# Shaping a minibinder against SecB

The target is the protein-export chaperone SecB from an unclassified Sphaerochaeta.

Target sequence: MGIPIKNIFITELSFQRAPEVSTPLKYSFKVQIGSSVDEDKKTAQVNLKLELSETTKKEVTLTCCMIGLFDITEKDEMPISLDEFLSINAPALVFPYLRETVTNITLHSGINPIFIPTINFKEIRDKKQEEAPDKSKE

Starting binder sequence: MEVEFEWEYDEKNEIFIFTLQGRRFRFDVKTGRLANEETGASMQVPPAVLANAKYPMEKFAAVVDWAQESEEFKKAFGL

In silico complex, binder last:
Amino acid sequence: MGIPIKNIFITELSFQRAPEVSTPLKYSFKVQIGSSVDEDKKTAQVNLKLELSETTKKEVTLTCCMIGLFDITEKDEMPISLDEFLSINAPALVFPYLRETVTNITLHSGINPIFIPTINFKEIRDKKQEEAPDKSKE
Amino acid sequence: MEVEFEWEYDEKNEIFIFTLQGRRFRFDVKTGRLANEETGASMQVPPAVLANAKYPMEKFAAVVDWAQESEEFKKAFGL
């Protein structure tokens, strides 16, 4: 029950690696999460944009943009707000597909496959709220 | 909303270095030990966390996932 996922799809995918990759490898990734709502169609989307790179010499780079579409017809029957769902639950439902895409590409590329860790979207939302509204304490 | 994560992998020694919750950790794939590099505190990662992982990076990802939800991890490292 809840808000069913309608579709998950990739809108951008690029991968590059050097013919020879140095060691040790230092990697970083950034994931940008956004959302939007279409009230007329009763849908919401979450977009995840991953940027991953080897940071010393840029010998490996990967970009993947992914969209999850959700049916929000029954949003008023949820125990949480749509805003909370779109910032926590929805990206958490899409992220495993993004993780799998990264692993599949790197596995086929002849480097040690990359498994990106789980992101705690609730923790990120909680930190953002703590930074903004701090007027209630005295 | 944006999330960043960084790690370093020393393939020869099979050591991961990473930051979690503002603290720097070392995970030794060969021994299964996890240590806070700043305090020297360490613990054995439970074997069940690593049991189904084949690749070193897969084991590392499992450790990070487990650490984020583990009371044992929080207690061991004063979090």
């Amino acid at each position: 029950m809840g808000i069913p996922i309608k579709n998950i799809f990739i809108t951008e995918l690029s991968f590059q690696r050097a013919p020879e990759v140095s060691t040790p490898l230092k990697y970083s990734f950034k994931v940008q999460i956004g959302s939007s709502v279409d009230e007329d169609k009763k849908t919401a989307q979450v977009n995840l944009k991953l940027e991953l790179s080897e940071t010393t010499k840029k010998e490996v780079t990967l970009t993947c943009c992914m969209i999850g579409l959700f049916d929000i017809t029954e949003k008023d029957e949820m125990p949480i707000s749509l805003d909370e769902f779109l910032s926590i639950n929805a990206p958490a439902l899409v992220f495993p597909y993004l993780r799998e895409t990264v692993t599949n590409i790197t596995l086929h590329s002849g480097i040690n496959p990359i498994f990106i860790p789980t992101i705690n979207f609730k923790e990120i939302r909680d930190k953002k709220q703590e930074e903004a509204p701090d007027k209630s304490k005295e | 909303m944006e999330v960043e994560f960084e790690w370093e992998y020393d393939e020869k020694n099979e050591i991961f270095i990473f930051t979690l919750q503002g603290r720097r950790f070392r995970f030794d794939v060969k021994t299964g030990r996890l240590a806070n590099e700043e305090t020297g505190a360490s613990m054995q990662v439970p074997p069940a966390v690593l049991a189904n992982a084949k690749y070193p990076m897969e084991k590392f990802a499992a450790v990070v996932d487990w650490a984020q939800e583990s009371e044992e991890f929080k207690k061991a490292f004063g979090l």

Every structure and effect described here is a computational prediction, and none comes from a binding experiment.

## 1. Candidate M1L

M1L leaves predicted affinity about the same as that of the starting design, which remains the template for further substitutions. At the tip of the binder's first strand, both residues form a backbone hydrogen bond with target I33 and pack against I33 and I124. Leucine gives up methionine's contact with target S87, apparently at little cost.

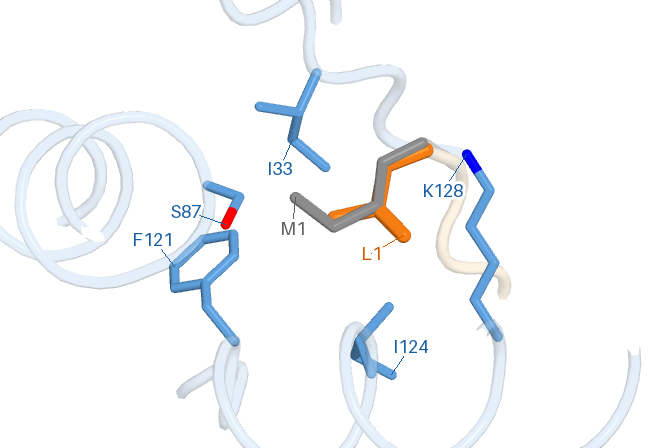
M1L, with the old side chain in gray, the new one in orange, and target residues including I33, S87 and I124 in blue. In every panel, a dashed line is a polar contact in that particular model; the text goes by what most predictions agree on, which may be fewer bonds.

## 2. Candidate E11D

The loop substitution E11D is expected to be neutral. Glutamate hydrogen-bonds to target N112, whereas the shorter aspartate rests against target T23. Binder M57 also trades target F115 for Y27, and the rearrangement brings no net advantage.

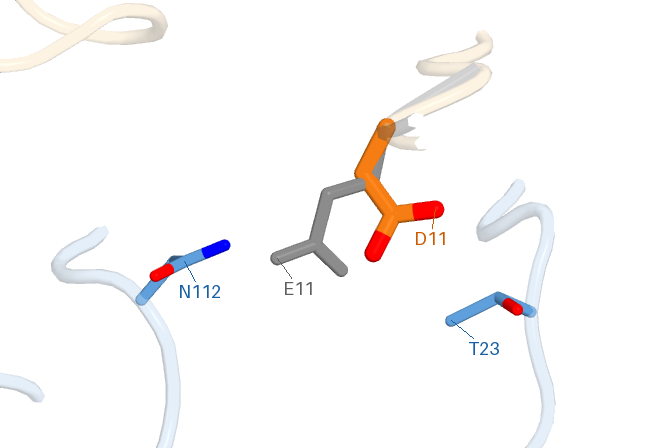
E11D with target T23 and N112.

## 3. Candidate E58G

With E58G, in the binder's second helix, predicted affinity is lower. Glutamate lies against target F115, while the glycine variant cannot be placed on the target with confidence. Glycine removes the packing side chain and tends to destabilize helices, either of which could explain the loss.

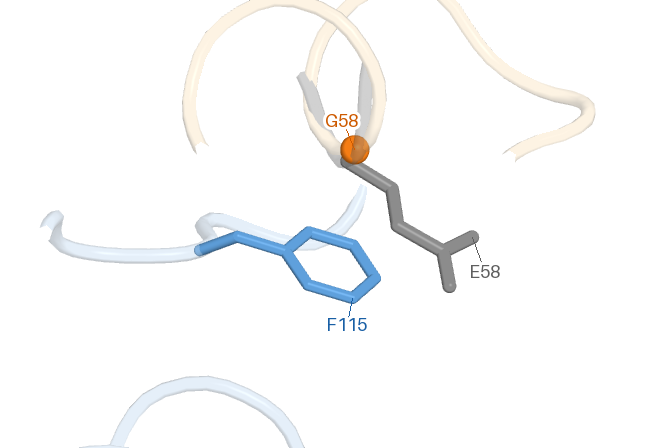
E58G beside target F115.

## 4. Candidate A61D

A61D, one helical turn along, is expected to hurt badly. The small alanine also sits against target F115, and with aspartate no reliable binding arrangement emerges. A charged group is probably costly to bury against this nonpolar surface.

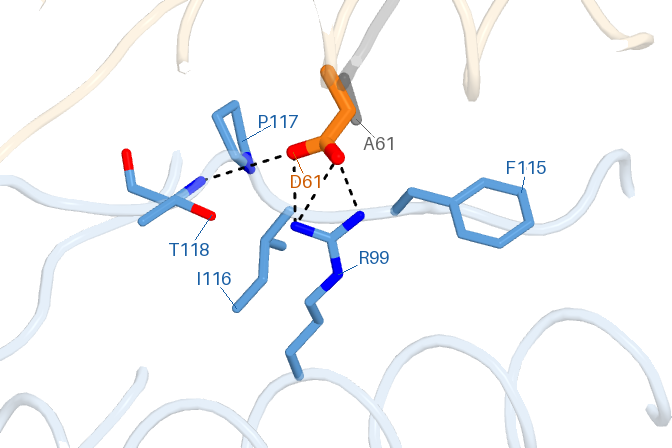
A61D with target R99 and the stretch from F115 to T118.

## 5. Candidate V3I

V3I, in the first strand, makes no appreciable difference to predicted affinity. Isoleucine keeps valine's backbone hydrogen bond to target V31 and its packing with I119 and I124. It also reaches target I33 and F121, while binder M1 loses touch with target S87. The extra contacts do not make a better candidate, so valine stays.

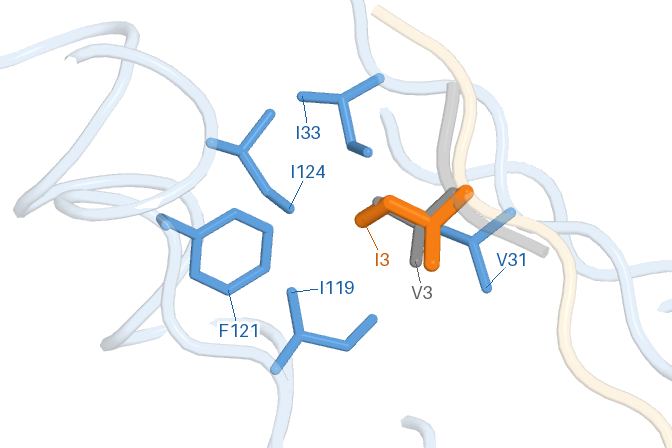
V3I among target V31, I33, I119, F121 and I124.

## 6. Candidate E4L

Predicted affinity holds steady with E4L. Glutamate rests against target K30, whereas leucine only grazes S28, F29 and K30. Neighboring side chains on a strand point in opposite directions, so position 4 probably faces away from the hydrophobic patch that binder V3 occupies.

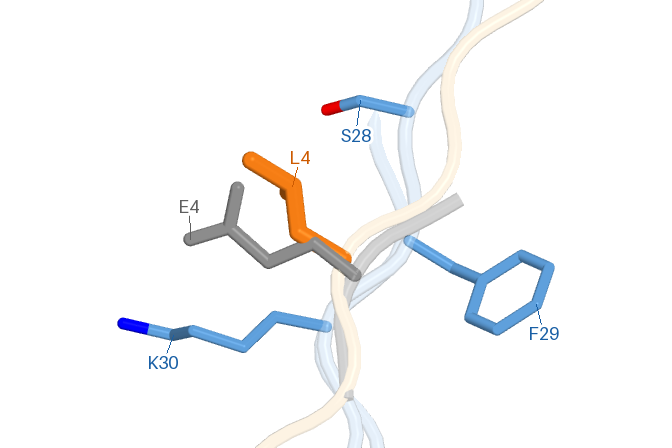
E4L opposite target S28, F29 and K30.

## 7. Candidate V3E

V3E is expected to hurt binding. Valine nestles against target I119 and I124, but the complex with glutamate is too uncertain for its contacts to be read. Since isoleucine is tolerated here, the likely problem is a charge among hydrophobic side chains.

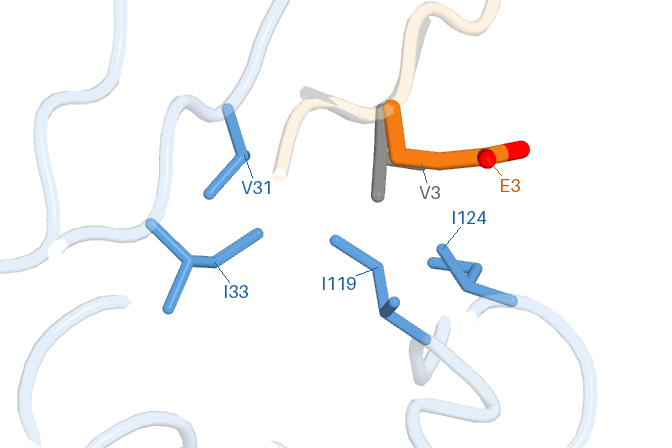
V3E with target V31, I33, I119 and I124.

## 8. Candidate E4A

E4A is expected neither to help nor to hurt. Glutamate's packing against target K30 gives way to glancing contact with F29 and K30, and binder M1 picks up target F121. Together with E4L, this suggests that the side chain at position 4 contributes little.

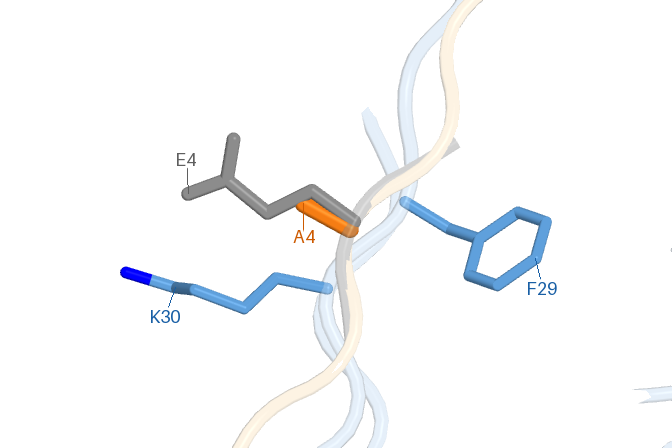
E4A beside target F29 and K30.

## 9. Candidate V3M

For V3M, predicted affinity is level with the template's. Methionine preserves the backbone bond to target V31 and the packing with I119 and I124, and adds F29. Position 3 thus appears to need hydrophobic character more than a particular shape.

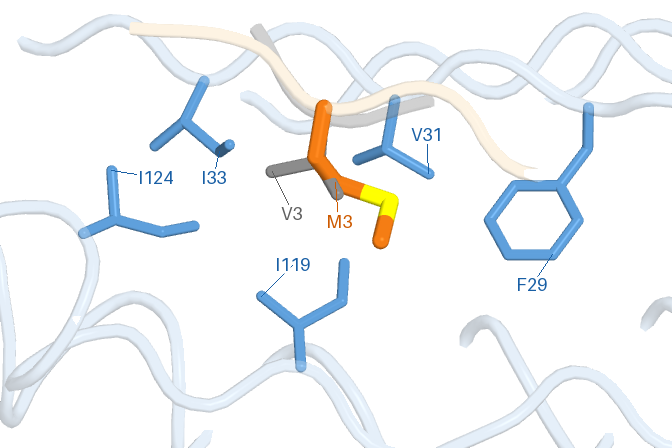
V3M among target F29, V31, I33, I119 and I124.

## 10. Candidate M57I

M57I, in the second helix, gives a much lower predicted affinity. Methionine lies against target I114 and F115, and the isoleucine variant yields no trustworthy complex. Both residues are hydrophobic, so shape is the likelier cause: isoleucine branches close to the backbone, where it may crowd its neighbors.

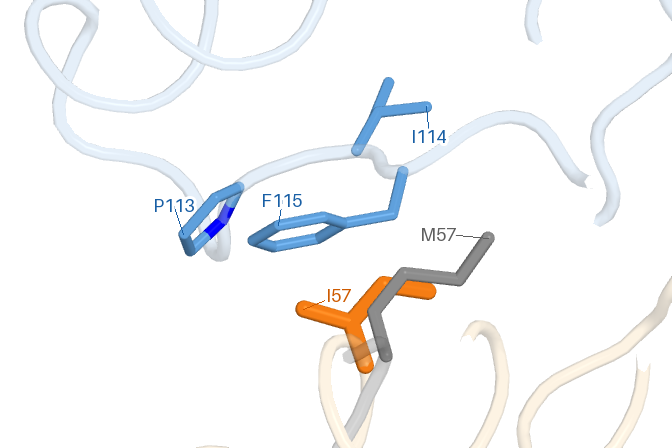
M57I with target P113, I114 and F115.

## 11. Candidate M57Q

M57Q is expected to help, and this candidate becomes the template. Glutamine keeps methionine's contact with target I114 but loses F115, so the contacts alone do not explain the gain. One reading of both substitutions is that the site prefers a slender, flexible side chain and can accommodate a polar tip.

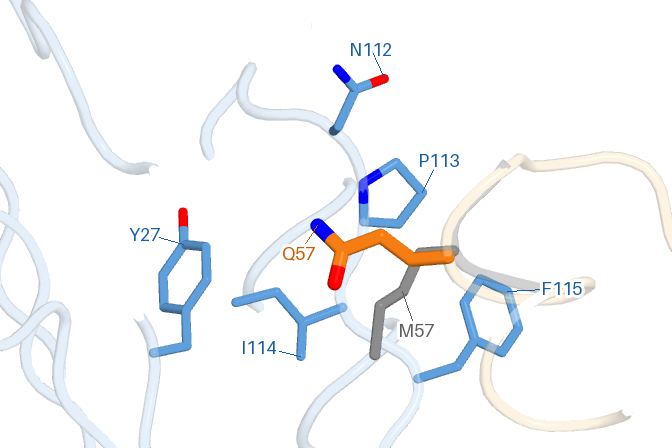
M57Q with target Y27 and the stretch from N112 to F115.

## 12. Candidate V64Y

Predicted affinity is far lower when V64Y is added to the new template. From the second helix, valine packs against target P117, while the tyrosine variant has no dependable placement. The large ring probably does not fit where the helix meets this target loop.

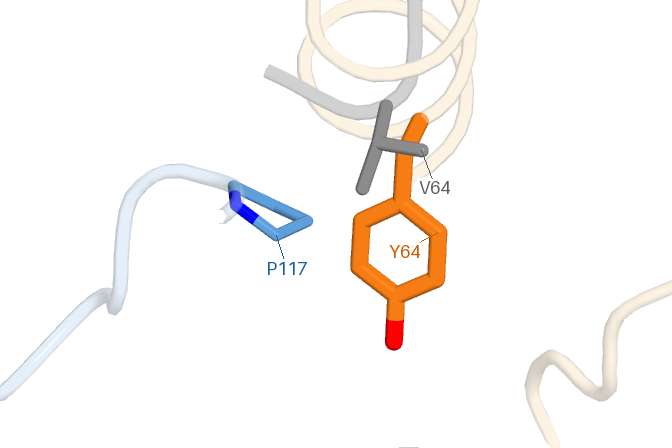
V64Y beside target P117.

## 13. Candidate F5M

With F5M, in the first strand, predicted affinity is higher, and the substitution joins M57Q in the template. Like phenylalanine, methionine forms a backbone hydrogen bond with target F29 and packs against F29 and P117. Binder A61 now also reaches target P117, which suggests that a flexible chain in place of a rigid ring lets the helix settle closer.

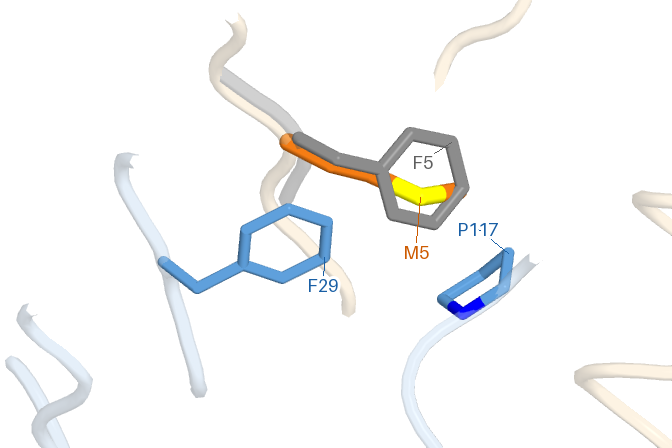
F5M with target F29 and P117.

## 14. Candidate E69Y

E69Y, farther along the second helix, is expected to hurt. Glutamate scarcely reaches target N120, whereas tyrosine packs against it. The added contact does not account for the decline, and the template keeps E69.

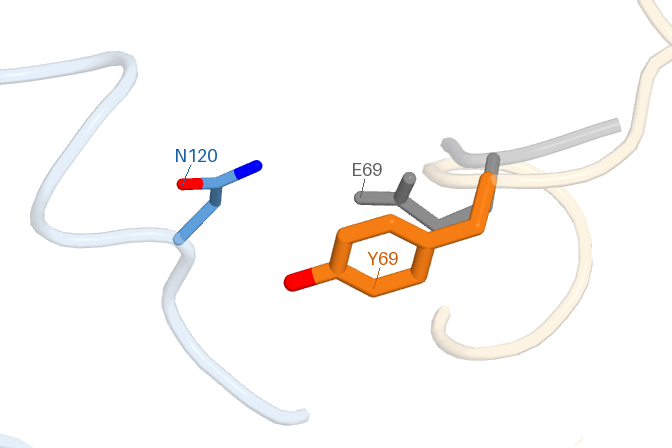
E69Y beside target N120.

## 15. Candidate E2A

E2A has little effect on predicted affinity and is not carried forward. In the current template, this strand glutamate packs against target K30 and Q32 and forms a salt bridge with K30. Alanine retains only the Q32 contact. The salt bridge seems dispensable, perhaps because water competes for both charges.

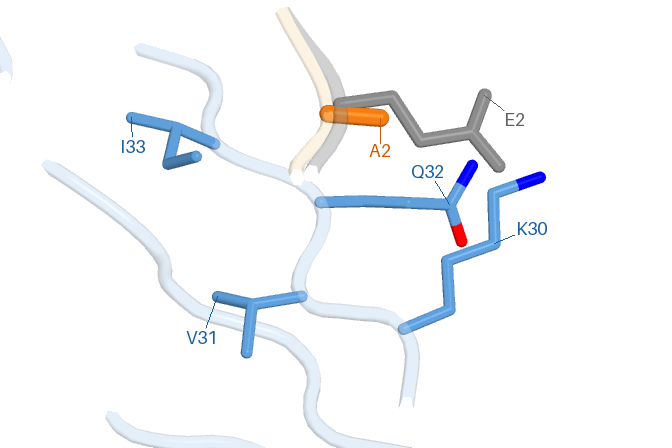
E2A opposite target K30, V31, Q32 and I33.

## 16. Candidate Y9F

Y9F, in the first strand, is expected to help, and it enters the template alongside F5M and M57Q. Removing the hydroxyl costs a hydrogen bond to target N112, but the packing with N112 and the backbone bond to target L25 survive. The ring now also lies against L25, and binder E8 gains contact with target K26. Better packing plausibly outweighs the lost polar interaction.

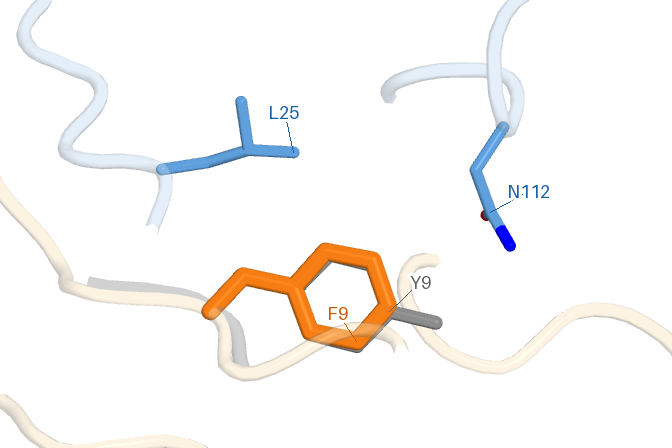
Y9F with target L25 and N112.

## 17. Candidate M1Y

M1Y lowers predicted affinity sharply. Tyrosine keeps methionine's contacts with target I33, S87 and I124, adds F121 and K128, and hydrogen-bonds to the S87 backbone. These local gains do not explain the result. Far along the strand, however, binder F9 loses its packing with target L25, so a ring at position 1 may disturb the strand's seating in a way that the smaller leucine does not.

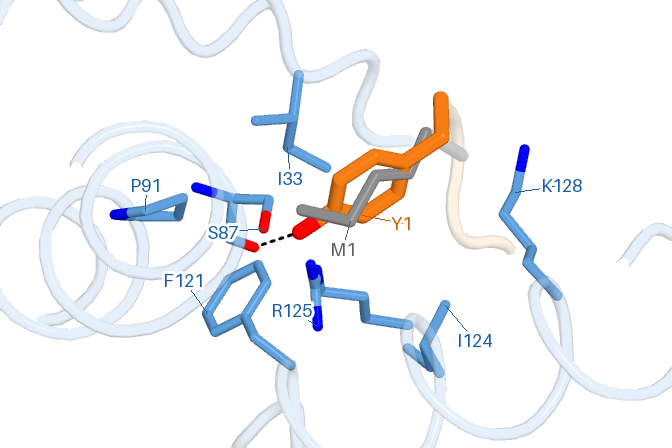
M1Y among target residues including I33, S87, F121, I124 and K128.

## 18. Candidate P56A

P56A, at the start of the second helix, is expected to hurt greatly. Proline and alanine both merely brush target N112, but binder F9 again loses its packing with target L25. Proline's role may be indirect, with its rigid ring holding the binder in a shape that suits the interface.

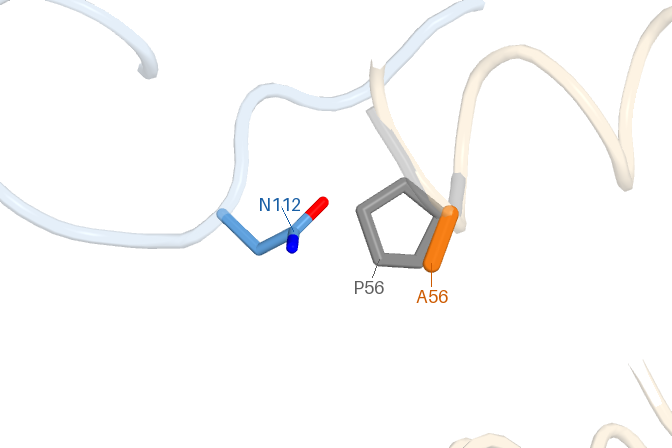
P56A beside target N112.

## What the target wants from a binder

The best design is candidate 16, which carries F5M, Y9F and M57Q. Its predicted affinity is much higher than that of the starting design, and its interface is modelled with confidence.

Final binder sequence: MEVEMEWEFDEKNEIFIFTLQGRRFRFDVKTGRLANEETGASMQVPPAVLANAKYPQEKFAAVVDWAQESEEFKKAFGL

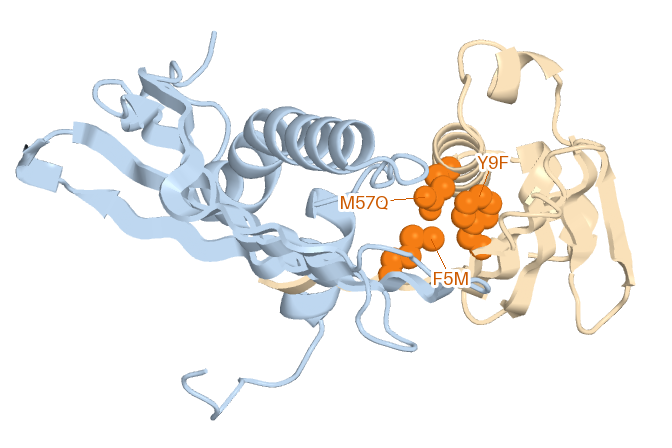
The final complex, with the target in pale blue, the binder in pale orange, and the side chains from F5M, Y9F and M57Q as orange spheres.

The predictions favor a binder strand whose positions 1, 3, 5, 7 and 9 pair through the backbone with target I33, V31, F29, Y27 and L25, respectively. Hydrophobic side chains suit these positions: methionine or leucine at 1, valine, isoleucine or methionine at 3, methionine over phenylalanine at 5, and phenylalanine over tyrosine at 9. Binder W7 packs against target Y27, F29 and I114, though no alternative is tested. Positions 2 and 4 tolerate losing their charge.

They also favor a helix lying along the target loop from N112 to T118. In the final design, binder Q57 touches target I114 and hydrogen-bonds to the N112 backbone. Binder E58 and the compact A61 and V64 cover target F115 and P117. Two unvaried binder residues flank them: Y55 lies against target P113 and F115, and D65 hydrogen-bonds to target T118.

The predictions disfavor negative charge at binder positions 3 and 61, tyrosine at 1, 64 and 69, isoleucine at 57, glycine at 58, and alanine in place of P56. Across these candidates, a side chain's fit appears to matter more than how many target residues it touches.